Biochemist: Which surface of the crossover junction endodeoxyribonuclease RusA does this nanobody cover? Here are the sequences, each numbered sequentially along its chain, with no antibody scheme.

Target: MRPTVRLQLPYPPSVNSYWRANGHRRFISKEGVAFTKEVDLIVKQSGAKSFGENRVAISVMIHPRSKRKFDLDNTLKAILDALMKAGMYNDDSQIDYIEIARGEAVPKGAAVIHLYDFIGEEHGSTK

Starting nanobody: QVQLQESGGGLVQPGGSLRLSCSASGSSIKNYFFGWYRQALGKQRELVANISLFSFANYIDSVKGRFTISRDNAKNMVYLQMNSLKPEDTAVYFCNAEPPKPLSSGGEYEYWGQGTQVTVSS

Predicted structure:
Amino acid sequence: MRPTVRLQLPYPPSVNSYWRANGHRRFISKEGVAFTKEVDLIVKQSGAKSFGENRVAISVMIHPRSKRKFDLDNTLKAILDALMKAGMYNDDSQIDYIEIARGEAVPKGAAVIHLYDFIGEEHGSTK
Amino acid sequence: QVQLQESGGGLVQPGGSLRLSCSASGSSIKNYFFGWYRQALGKQRELVANISLFSFANYIDSVKGRFTISRDNAKNMVYLQMNSLKPEDTAVYFCNAEPPKPLSSGGEYEYWGQGTQVTVSS
């Protein structure tokens, strides 16, 4: 079992801001590209090794810019996609466990990420 | 900022049990990610078990089925129940805490206790 990988990411674009439409085509927005490039830099600077094809678990703490209500799940797609593009894992299907929560508001917002091996919980299968 | 204090270590015979406790003070542990690490004499510190914000637990293969990590957020405590102890489990055991907060919020991104010695006599 490898140690947990801890990453601090900038506040992610919403799922609605991550994609743009141009006629019949869909593409990653400028906001999405900028976020993905910043995540790639953070991953490289961390020295974290890829999980390869191993099963992965992720814990996410979203720190908003303000106390205004927002939907947590709107932040997930950008985070998971950016981590994949940065090479932490090969495919989103490797993620077997996700937990996400609201943290306190901070200037400019942030997402604090823990990536670790998914080994499974045997106590949840006692039936 | 949190301070961690381990307790519950000691000398035990093979096959015995110990329960390690990690007492946290200074902050609620509610949103912290915790781990138990151990360091045997002359070896590198290794992760033994971790527990997520919502009590999802993982173990190294050599302790799976024998050790149980748990947390009690109301008491600000994290535990490691160690059963069927073996001489190779002899080490100093450390509690580690990682807050899920940005570094710009001040404080450290991880905290360590001082360790507690576990010795399993051969």
């Amino acid at each position: 079992m490898r140690p947990t990988v801890r990453l601090q990411l900038p506040y992610p674009p919403s799922v609605n801001s991550y994609w743009r439409a141009n006629g019949h085509r869909r593409f990653i927005s400028k906001e999405g590209v900028a976020f993905t490039k910043e995540v790639d830099l953070i991953v490289k600077q961390s020295g974290a090794k890829s999980f390869g094809e191993n099963r992965v678990a992720i814990s996410v703490m979203i720190h908003p810019r303000s106390k205004r209500k927002f939907d947590l799940d709107n932040t997930l797609k950008a985070i998971l996609d950016a981590l994949m593009k940065a090479g932490m894992y090969n495919d989103d299907s490797q993620i077997d466990y996700i937990e996400i929560a609201r943290g306190e508001a901070v200037p400019k917002g942030a997402a604090v990420i823990h990536l670790y091996d998914f080994i499974g919980e045997e106590h949840g299968s006692t039936k | 900022q949190v301070q961690l204090q381990e307790s519950g270590g000691g000398l035990v015979q093979p096959g015995g049990s110990l329960r390690l406790s990690c007492s946290a003070s200074g902050s609620s542990i509610k949103n912290y990610f915790f781990g138990w690490y151990r360091q045997a004499l002359g070896k590198q510190r290794e992760l033994v078990a971790n527990i997520s914000l919502f009590s999802f637990a993982n173990y190294i293969d050599s302790v799976k089925g024998r050790f149980t990590i748990s947390r009690d957020n109301a008491k600000n405590m994290v535990y490691l129940q160690m059963n069927s102890l073996k001489p190779e489990d002899t080490a100093v055991y450390f509690c580690n805490a990682e807050p899920p907060k940005p570094l710009s919020s001040g404080g450290e991104y991880e905290y360590w206790g001082q360790g507690t010695q576990v010795t399993v006599s051969s």

Structural biologist: Mostly a face of beta strands, including the target's Thr4, Arg6, Met61, His63, Tyr97, Glu99, His114 and Tyr116, plus neighboring loops. All three binder CDRs reach it, while framework residues Leu47 and Ile60 rest on target Met1. The structures and every shift in binding are computed predictions, not measurements.

Biochemist: Take Pro102→Asn with Tyr109→Asp. In the binder's CDR3, the proline lies against target His63, Val106 and Ala110, and the tyrosine against Arg6. Is this mutant predicted to bind worse than the start, our baseline?

Structural biologist: Yes, far worse, and no reliable binding arrangement emerges. Losing a rigid ring on a largely nonpolar patch could hurt, as could losing the aromatic beside the arginine, but their effects can't be separated. The baseline stays.

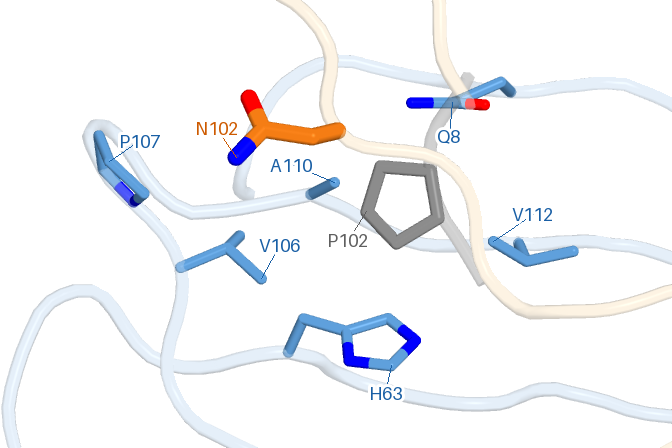
Pro102→Asn near target His63, Val106 and Ala110, with the old side chain gray, the new one orange and target residues blue. In every panel, a dashed line is a polar contact in that particular model; the text counts only contacts that most of the models share.

Biochemist: Next, Phe33→Leu with Phe56→His. Binder Phe33, in CDR1, touches target Thr4, His114 and Tyr116; Phe56, in CDR2, touches Tyr97, Tyr116, Phe118 and Gly120. What's the predicted effect?

Structural biologist: Negative, strongly so, and we discard it. The mutant can't be placed with confidence. Both phenylalanines meet target rings, which a smaller aliphatic or more polar side chain may cover poorly. Either change could be responsible.

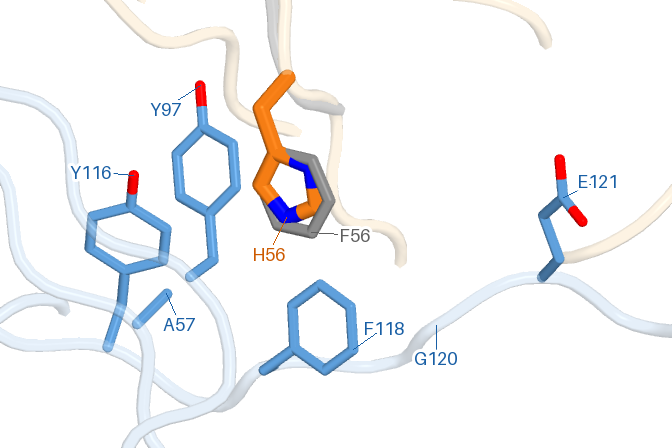
Phe56→His with target Tyr97, Tyr116 and Phe118.

Biochemist: Now Phe33→Trp, at that same CDR1 site, with Tyr59→Val in CDR2, where the tyrosine only grazes target Met1 and Ile119. Is it worth synthesizing for tighter binding?

Structural biologist: Probably not; predicted binding is about the same, so the baseline stands. Trp33 keeps target His114, exchanges Thr4 and Tyr116 for Met61 and Val112, and hydrogen-bonds to Ser59. Val59 just brushes Met1. Binder Glu98 gains a salt bridge to target Arg6, while Lys101 loses its backbone bond there. The gains and losses may cancel.

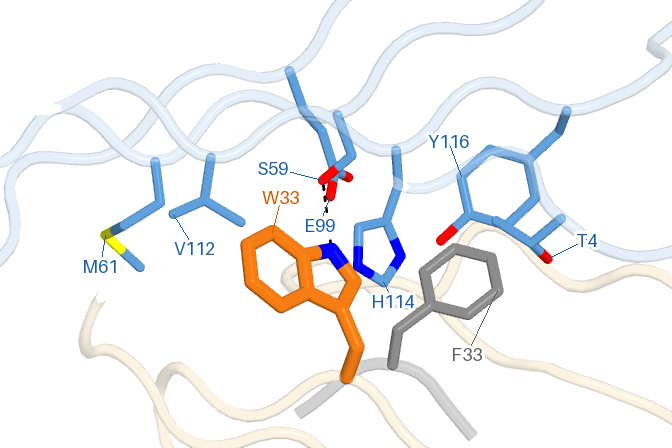
Phe33→Trp among target Thr4, Ser59, Met61, Val112, His114 and Tyr116.

Biochemist: What about Phe33→Asp alone, replacing the ring that meets target Thr4, His114 and Tyr116? Is it expected to bind worse than the baseline?

Structural biologist: Yes, far worse, with no dependable pose, so it's dropped. A short, charged side chain presumably gives up the packing and is costly to shield from water. Together with the tryptophan mutant, this suggests the site prefers an aromatic.

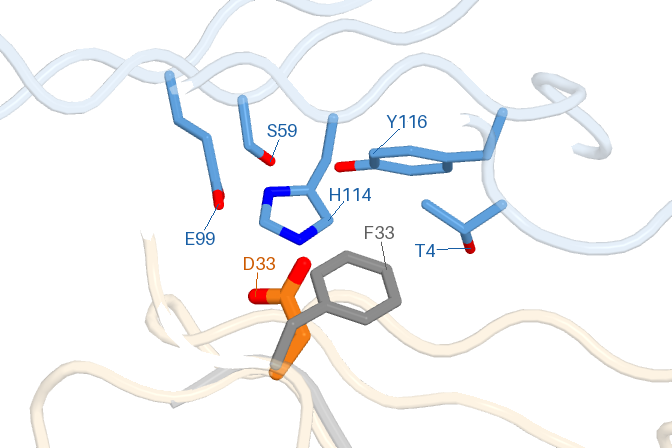
Phe33→Asp, laid onto the baseline's pose, near target Thr4, His114 and Tyr116.

Biochemist: Then Leu103→Val in CDR3, where the leucine makes a backbone hydrogen bond to target Gln8. What's the predicted effect on binding?

Structural biologist: Positive, and this becomes the baseline. Val103 keeps the bond, and binder Lys101 now lies against target His63 and Glu104, forming a salt bridge with the glutamate. Valine branches close to the backbone and favors extended conformations, so it may steady the loop alongside the target strand.

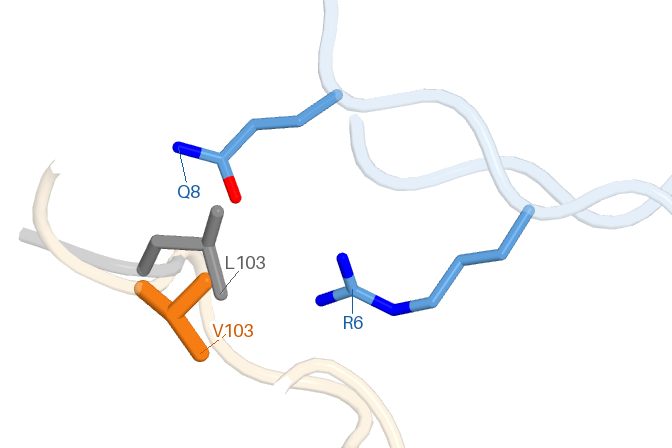
Leu103→Val beside target Arg6 and Gln8.

Biochemist: In this baseline, CDR2's Phe54 rests on target Glu99 and Ala101. Would Phe54→Arg be worth making?

Structural biologist: No, it's predicted to bind worse, and we keep phenylalanine. Arg54 still touches Glu99 but forms no salt bridge and loses Ala101; binder Lys101 also packs less against target Glu104. A nearby acid doesn't guarantee an ion pair, and the nonpolar ring seems to suit this spot better.

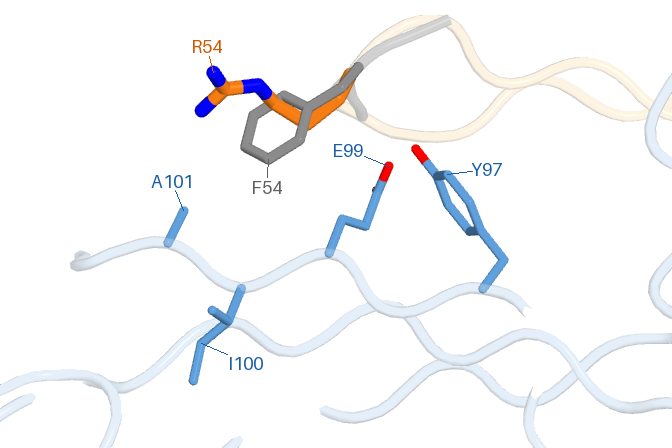
Phe54→Arg near target Glu99 and Ala101.

Biochemist: And Phe54→Tyr, at the same contact with target Glu99 and Ala101? Does the prediction put it below the baseline?

Structural biologist: Yes, far below, so Phe54 stays. There's no trustworthy pose, and thus no contacts to explain such a large loss from an added hydroxyl. It might be crowded or lack a partner, but that's conjecture.

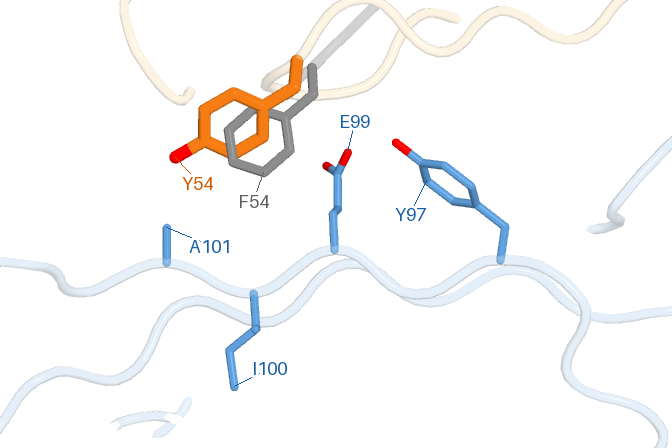
Phe54→Tyr near target Tyr97, Glu99 and Ala101.

Biochemist: Consider Phe56→Trp. That CDR2 ring currently meets target Tyr97, Tyr116 and Phe118. The computed effect?

Structural biologist: Negative, so it isn't kept. Trp56 retains Tyr97 and Phe118 and reaches Gly120, Glu122 and His123, but leaves Tyr116. Binder Asn58 also loses its hydrogen bond to the backbone of target Ile119. The larger ring appears to trade a snug aromatic fit for less useful contacts with the target's tail.

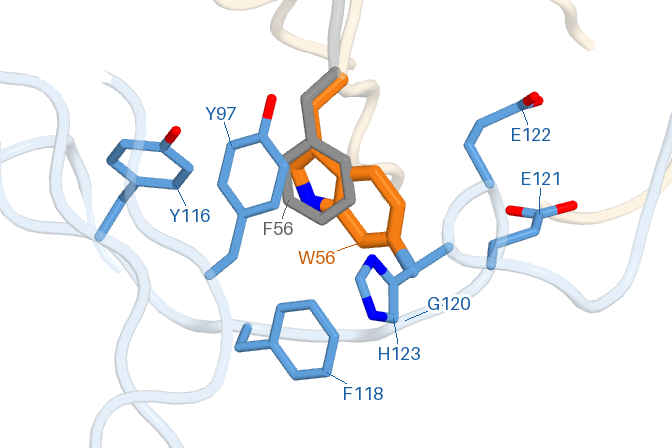
Phe56→Trp with target Tyr97, Tyr116, Phe118, Gly120, Glu122 and His123.

Biochemist: In CDR3, Pro100 makes a backbone hydrogen bond to target His63. Is Pro100→Phe worth synthesizing?

Structural biologist: Yes, likely so. Predicted binding improves, and it's the new baseline. Phe100 keeps that bond and lays its ring on target Ser59, Met61 and His114, while binder Leu53 picks up Met61. Covering this part of the sheet probably outweighs the packing lost by binder Lys101 on target His63 and Glu104, and by Pro102 on Gln8.

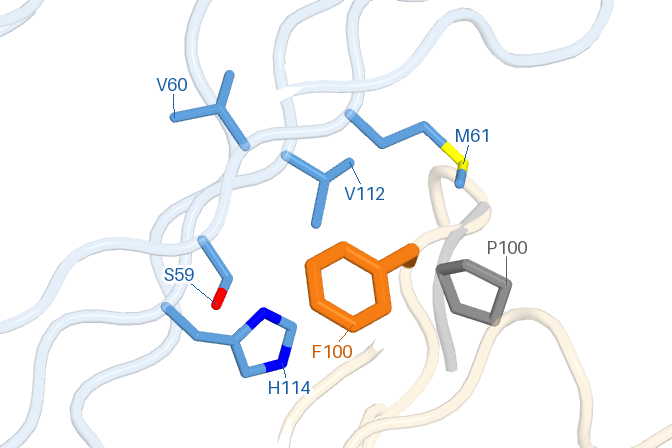
Pro100→Phe with target Ser59, Met61 and His114.

Biochemist: Now Phe100→Leu with Val103→Leu, changing that ring and the residue whose backbone bonds to target Gln8. Is the mutant predicted to bind worse?

Structural biologist: Yes, far worse, and the baseline holds. Both leucines keep their predecessors' partners, although binder Leu53 loses target Met61 and Pro99 loses its backbone bond to Arg6. Leucine may cover the sheet less well than a flat ring, but this also undoes the helpful valine, so position 100 can't take all the blame.

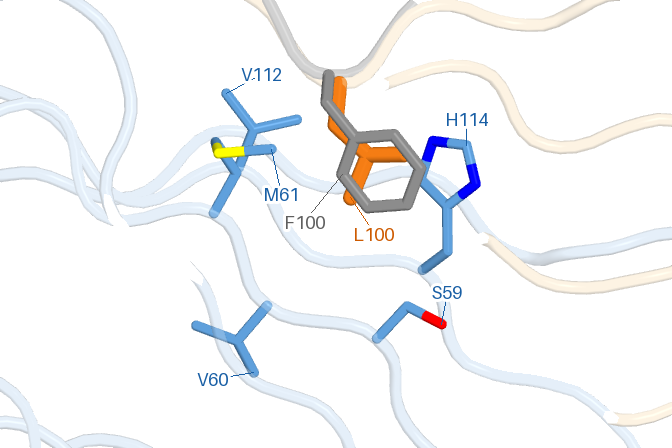
Phe100→Leu with target Ser59, Met61 and His114.

Biochemist: Binder Pro99 and Lys101, in CDR3, both make backbone hydrogen bonds to target Arg6. What's the predicted effect of Pro99→Ser with Lys101→Glu?

Structural biologist: Positive, and both carry forward in the baseline. The backbone bonds persist, binder Phe100 extends onto target Val112, and Pro102 regains Gln8. Serine may let the loop settle, and glutamate may be more comfortable than lysine near an arginine, though no salt bridge appears for it. Neither can be credited individually.

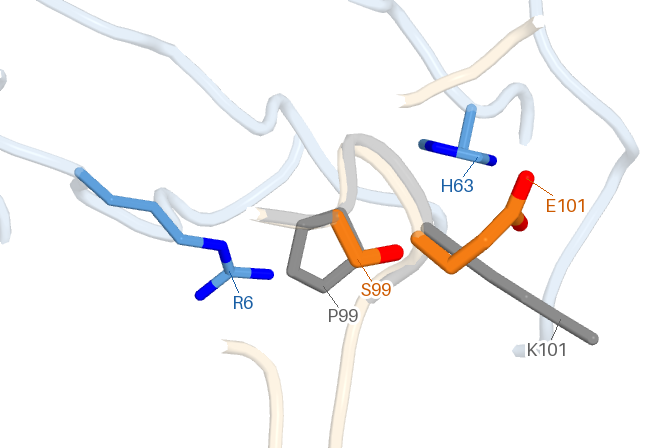
Pro99→Ser and Lys101→Glu near target Arg6 and His63.

Biochemist: Binder Phe100 now covers target Ser59, Met61, Val112 and His114, with its backbone bonded to His63. Should Phe100→Ile be made?

Structural biologist: No, it's predicted to bind far worse, so we keep the ring. Ile100 holds the backbone bond but packs only on Met61. Binder Asn31 loses Met61, and Phe54 loses a backbone bond to target Glu99. Hydrophobicity alone seems insufficient; the branched shape may miss much of the patch and disturb neighboring loops.

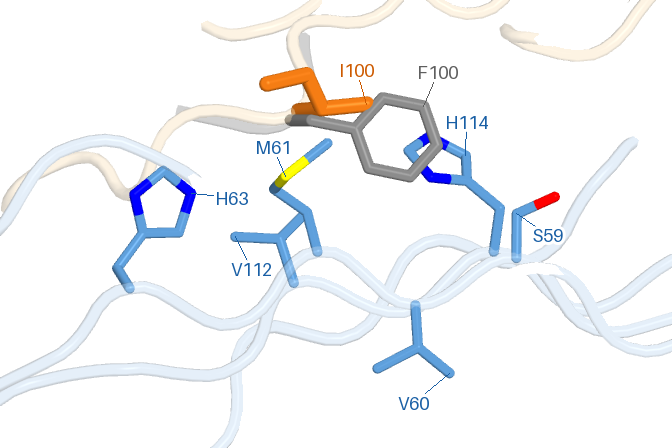
Phe100→Ile among target Ser59, Met61, His63, Val112 and His114.

Biochemist: In CDR2, take Phe56→Tyr with Asn58→Gly. The ring touches target Tyr97, Tyr116 and Phe118; the asparagine rests on Ile119 and hydrogen-bonds to its backbone. Is predicted binding worse?

Structural biologist: No, it's about equivalent, and the baseline is unchanged. Tyr56 preserves the aromatic contacts and itself bonds to the Ile119 backbone. Gly58 hardly reaches Met1 or Ile119, while binder Asn50 gains Met1. The tyrosine plausibly takes over the asparagine's job.

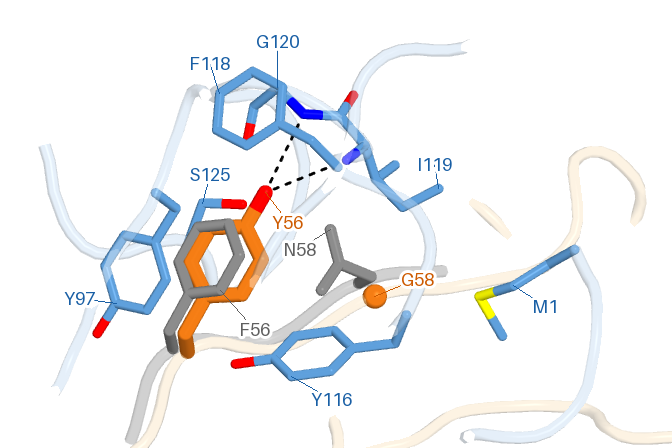
Phe56→Tyr and Asn58→Gly with target Met1, Tyr97, Tyr116, Phe118 and Ile119.

Biochemist: What about Phe100→Gly, at the ring over target Ser59, Met61, Val112 and His114? What's predicted?

Structural biologist: Negative, and it's set aside. Gly100 retains just the backbone bond to His63, and binder Phe54 loses its bond to target Glu99. The missing packing is the likely cost. The penalty is smaller than isoleucine's, suggesting that an ill-fitting side chain can hurt more than an empty space.

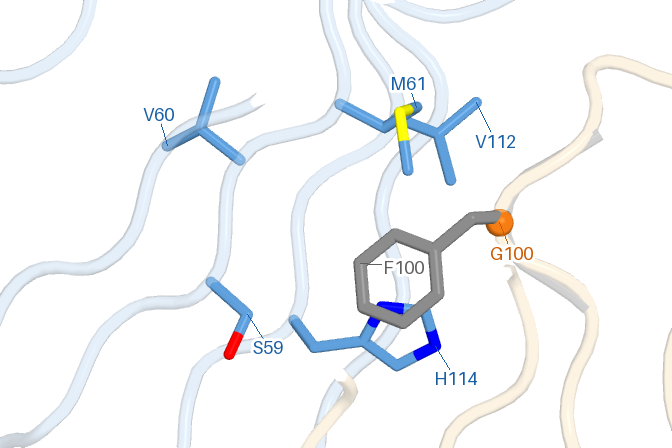
Phe100→Gly with target Ser59, Met61, Val112 and His114.

Biochemist: Take Leu53→Arg with Phe100→Trp. The CDR2 leucine makes a backbone bond to target Glu99, and the phenylalanine covers that same Met61 patch. Worth synthesizing?

Structural biologist: No, predicted binding is far worse, and neither change is kept. Arg53 loses the Glu99 bond and rests on Met61. Trp100 keeps Ser59, Met61, His114 and the His63 bond, but swaps Val112 for Val60. Binder Asn31 and Phe54 lose contacts too, despite gains by Asn50 and Asn58. Two bulky residues may crowd Met61, though either alone might be the problem.

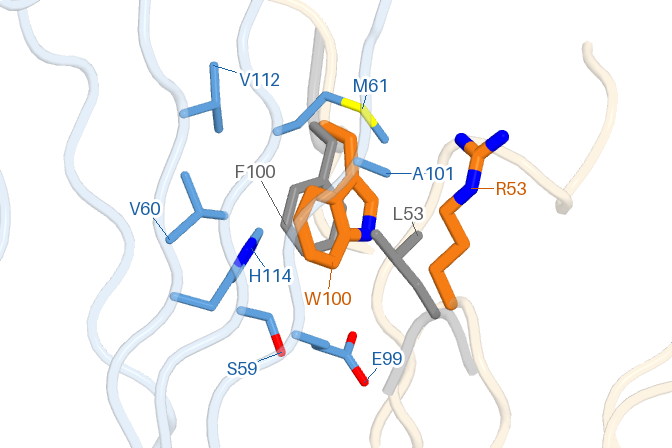
Leu53→Arg and Phe100→Trp near target Ser59, Val60, Met61, Glu99 and His114.

Biochemist: Which design comes out best overall?

Structural biologist: The one carrying Pro99→Ser, Pro100→Phe, Lys101→Glu and Leu103→Val, all in CDR3. It's predicted to bind far better than the start, with a confidently modelled interface.

Final nanobody: QVQLQESGGGLVQPGGSLRLSCSASGSSIKNYFFGWYRQALGKQRELVANISLFSFANYIDSVKGRFTISRDNAKNMVYLQMNSLKPEDTAVYFCNAESFEPVSSGGEYEYWGQGTQVTVSS

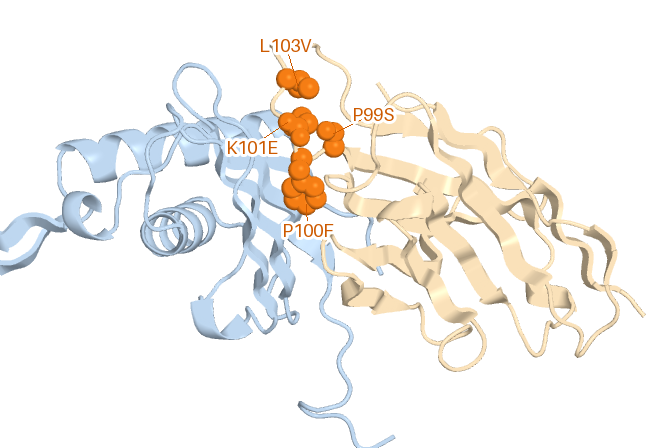
The final complex, with the target pale blue, the binder pale orange and side chains that differ from the start as orange spheres.

Biochemist: So what does this target want from a binder?

Structural biologist: The predictions favor aromatic rings on its sheet, supported by backbone hydrogen bonds. That means phenylalanine at binder position 100, over target Ser59, Met61, Val112 and His114; an aromatic at 33, by His114; and phenylalanine at 54, against Glu99 and Ala101. Position 56 suits phenylalanine among the target's rings, or tyrosine when paired with Gly58.

They also favor CDR3 backbone bonds to target Arg6, Gln8 and His63, with valine at 103 and the Ser99 and Glu101 pair. Binder Pro102, Tyr109 and Leu53 are sensible to retain, though each was only replaced alongside another change. The predictions argue against aspartate at 33, arginine or tyrosine at 54, tryptophan at 56, and isoleucine or glycine at 100. On this surface, a ring's fit appears to matter more than extra bulk or a nearby opposite charge.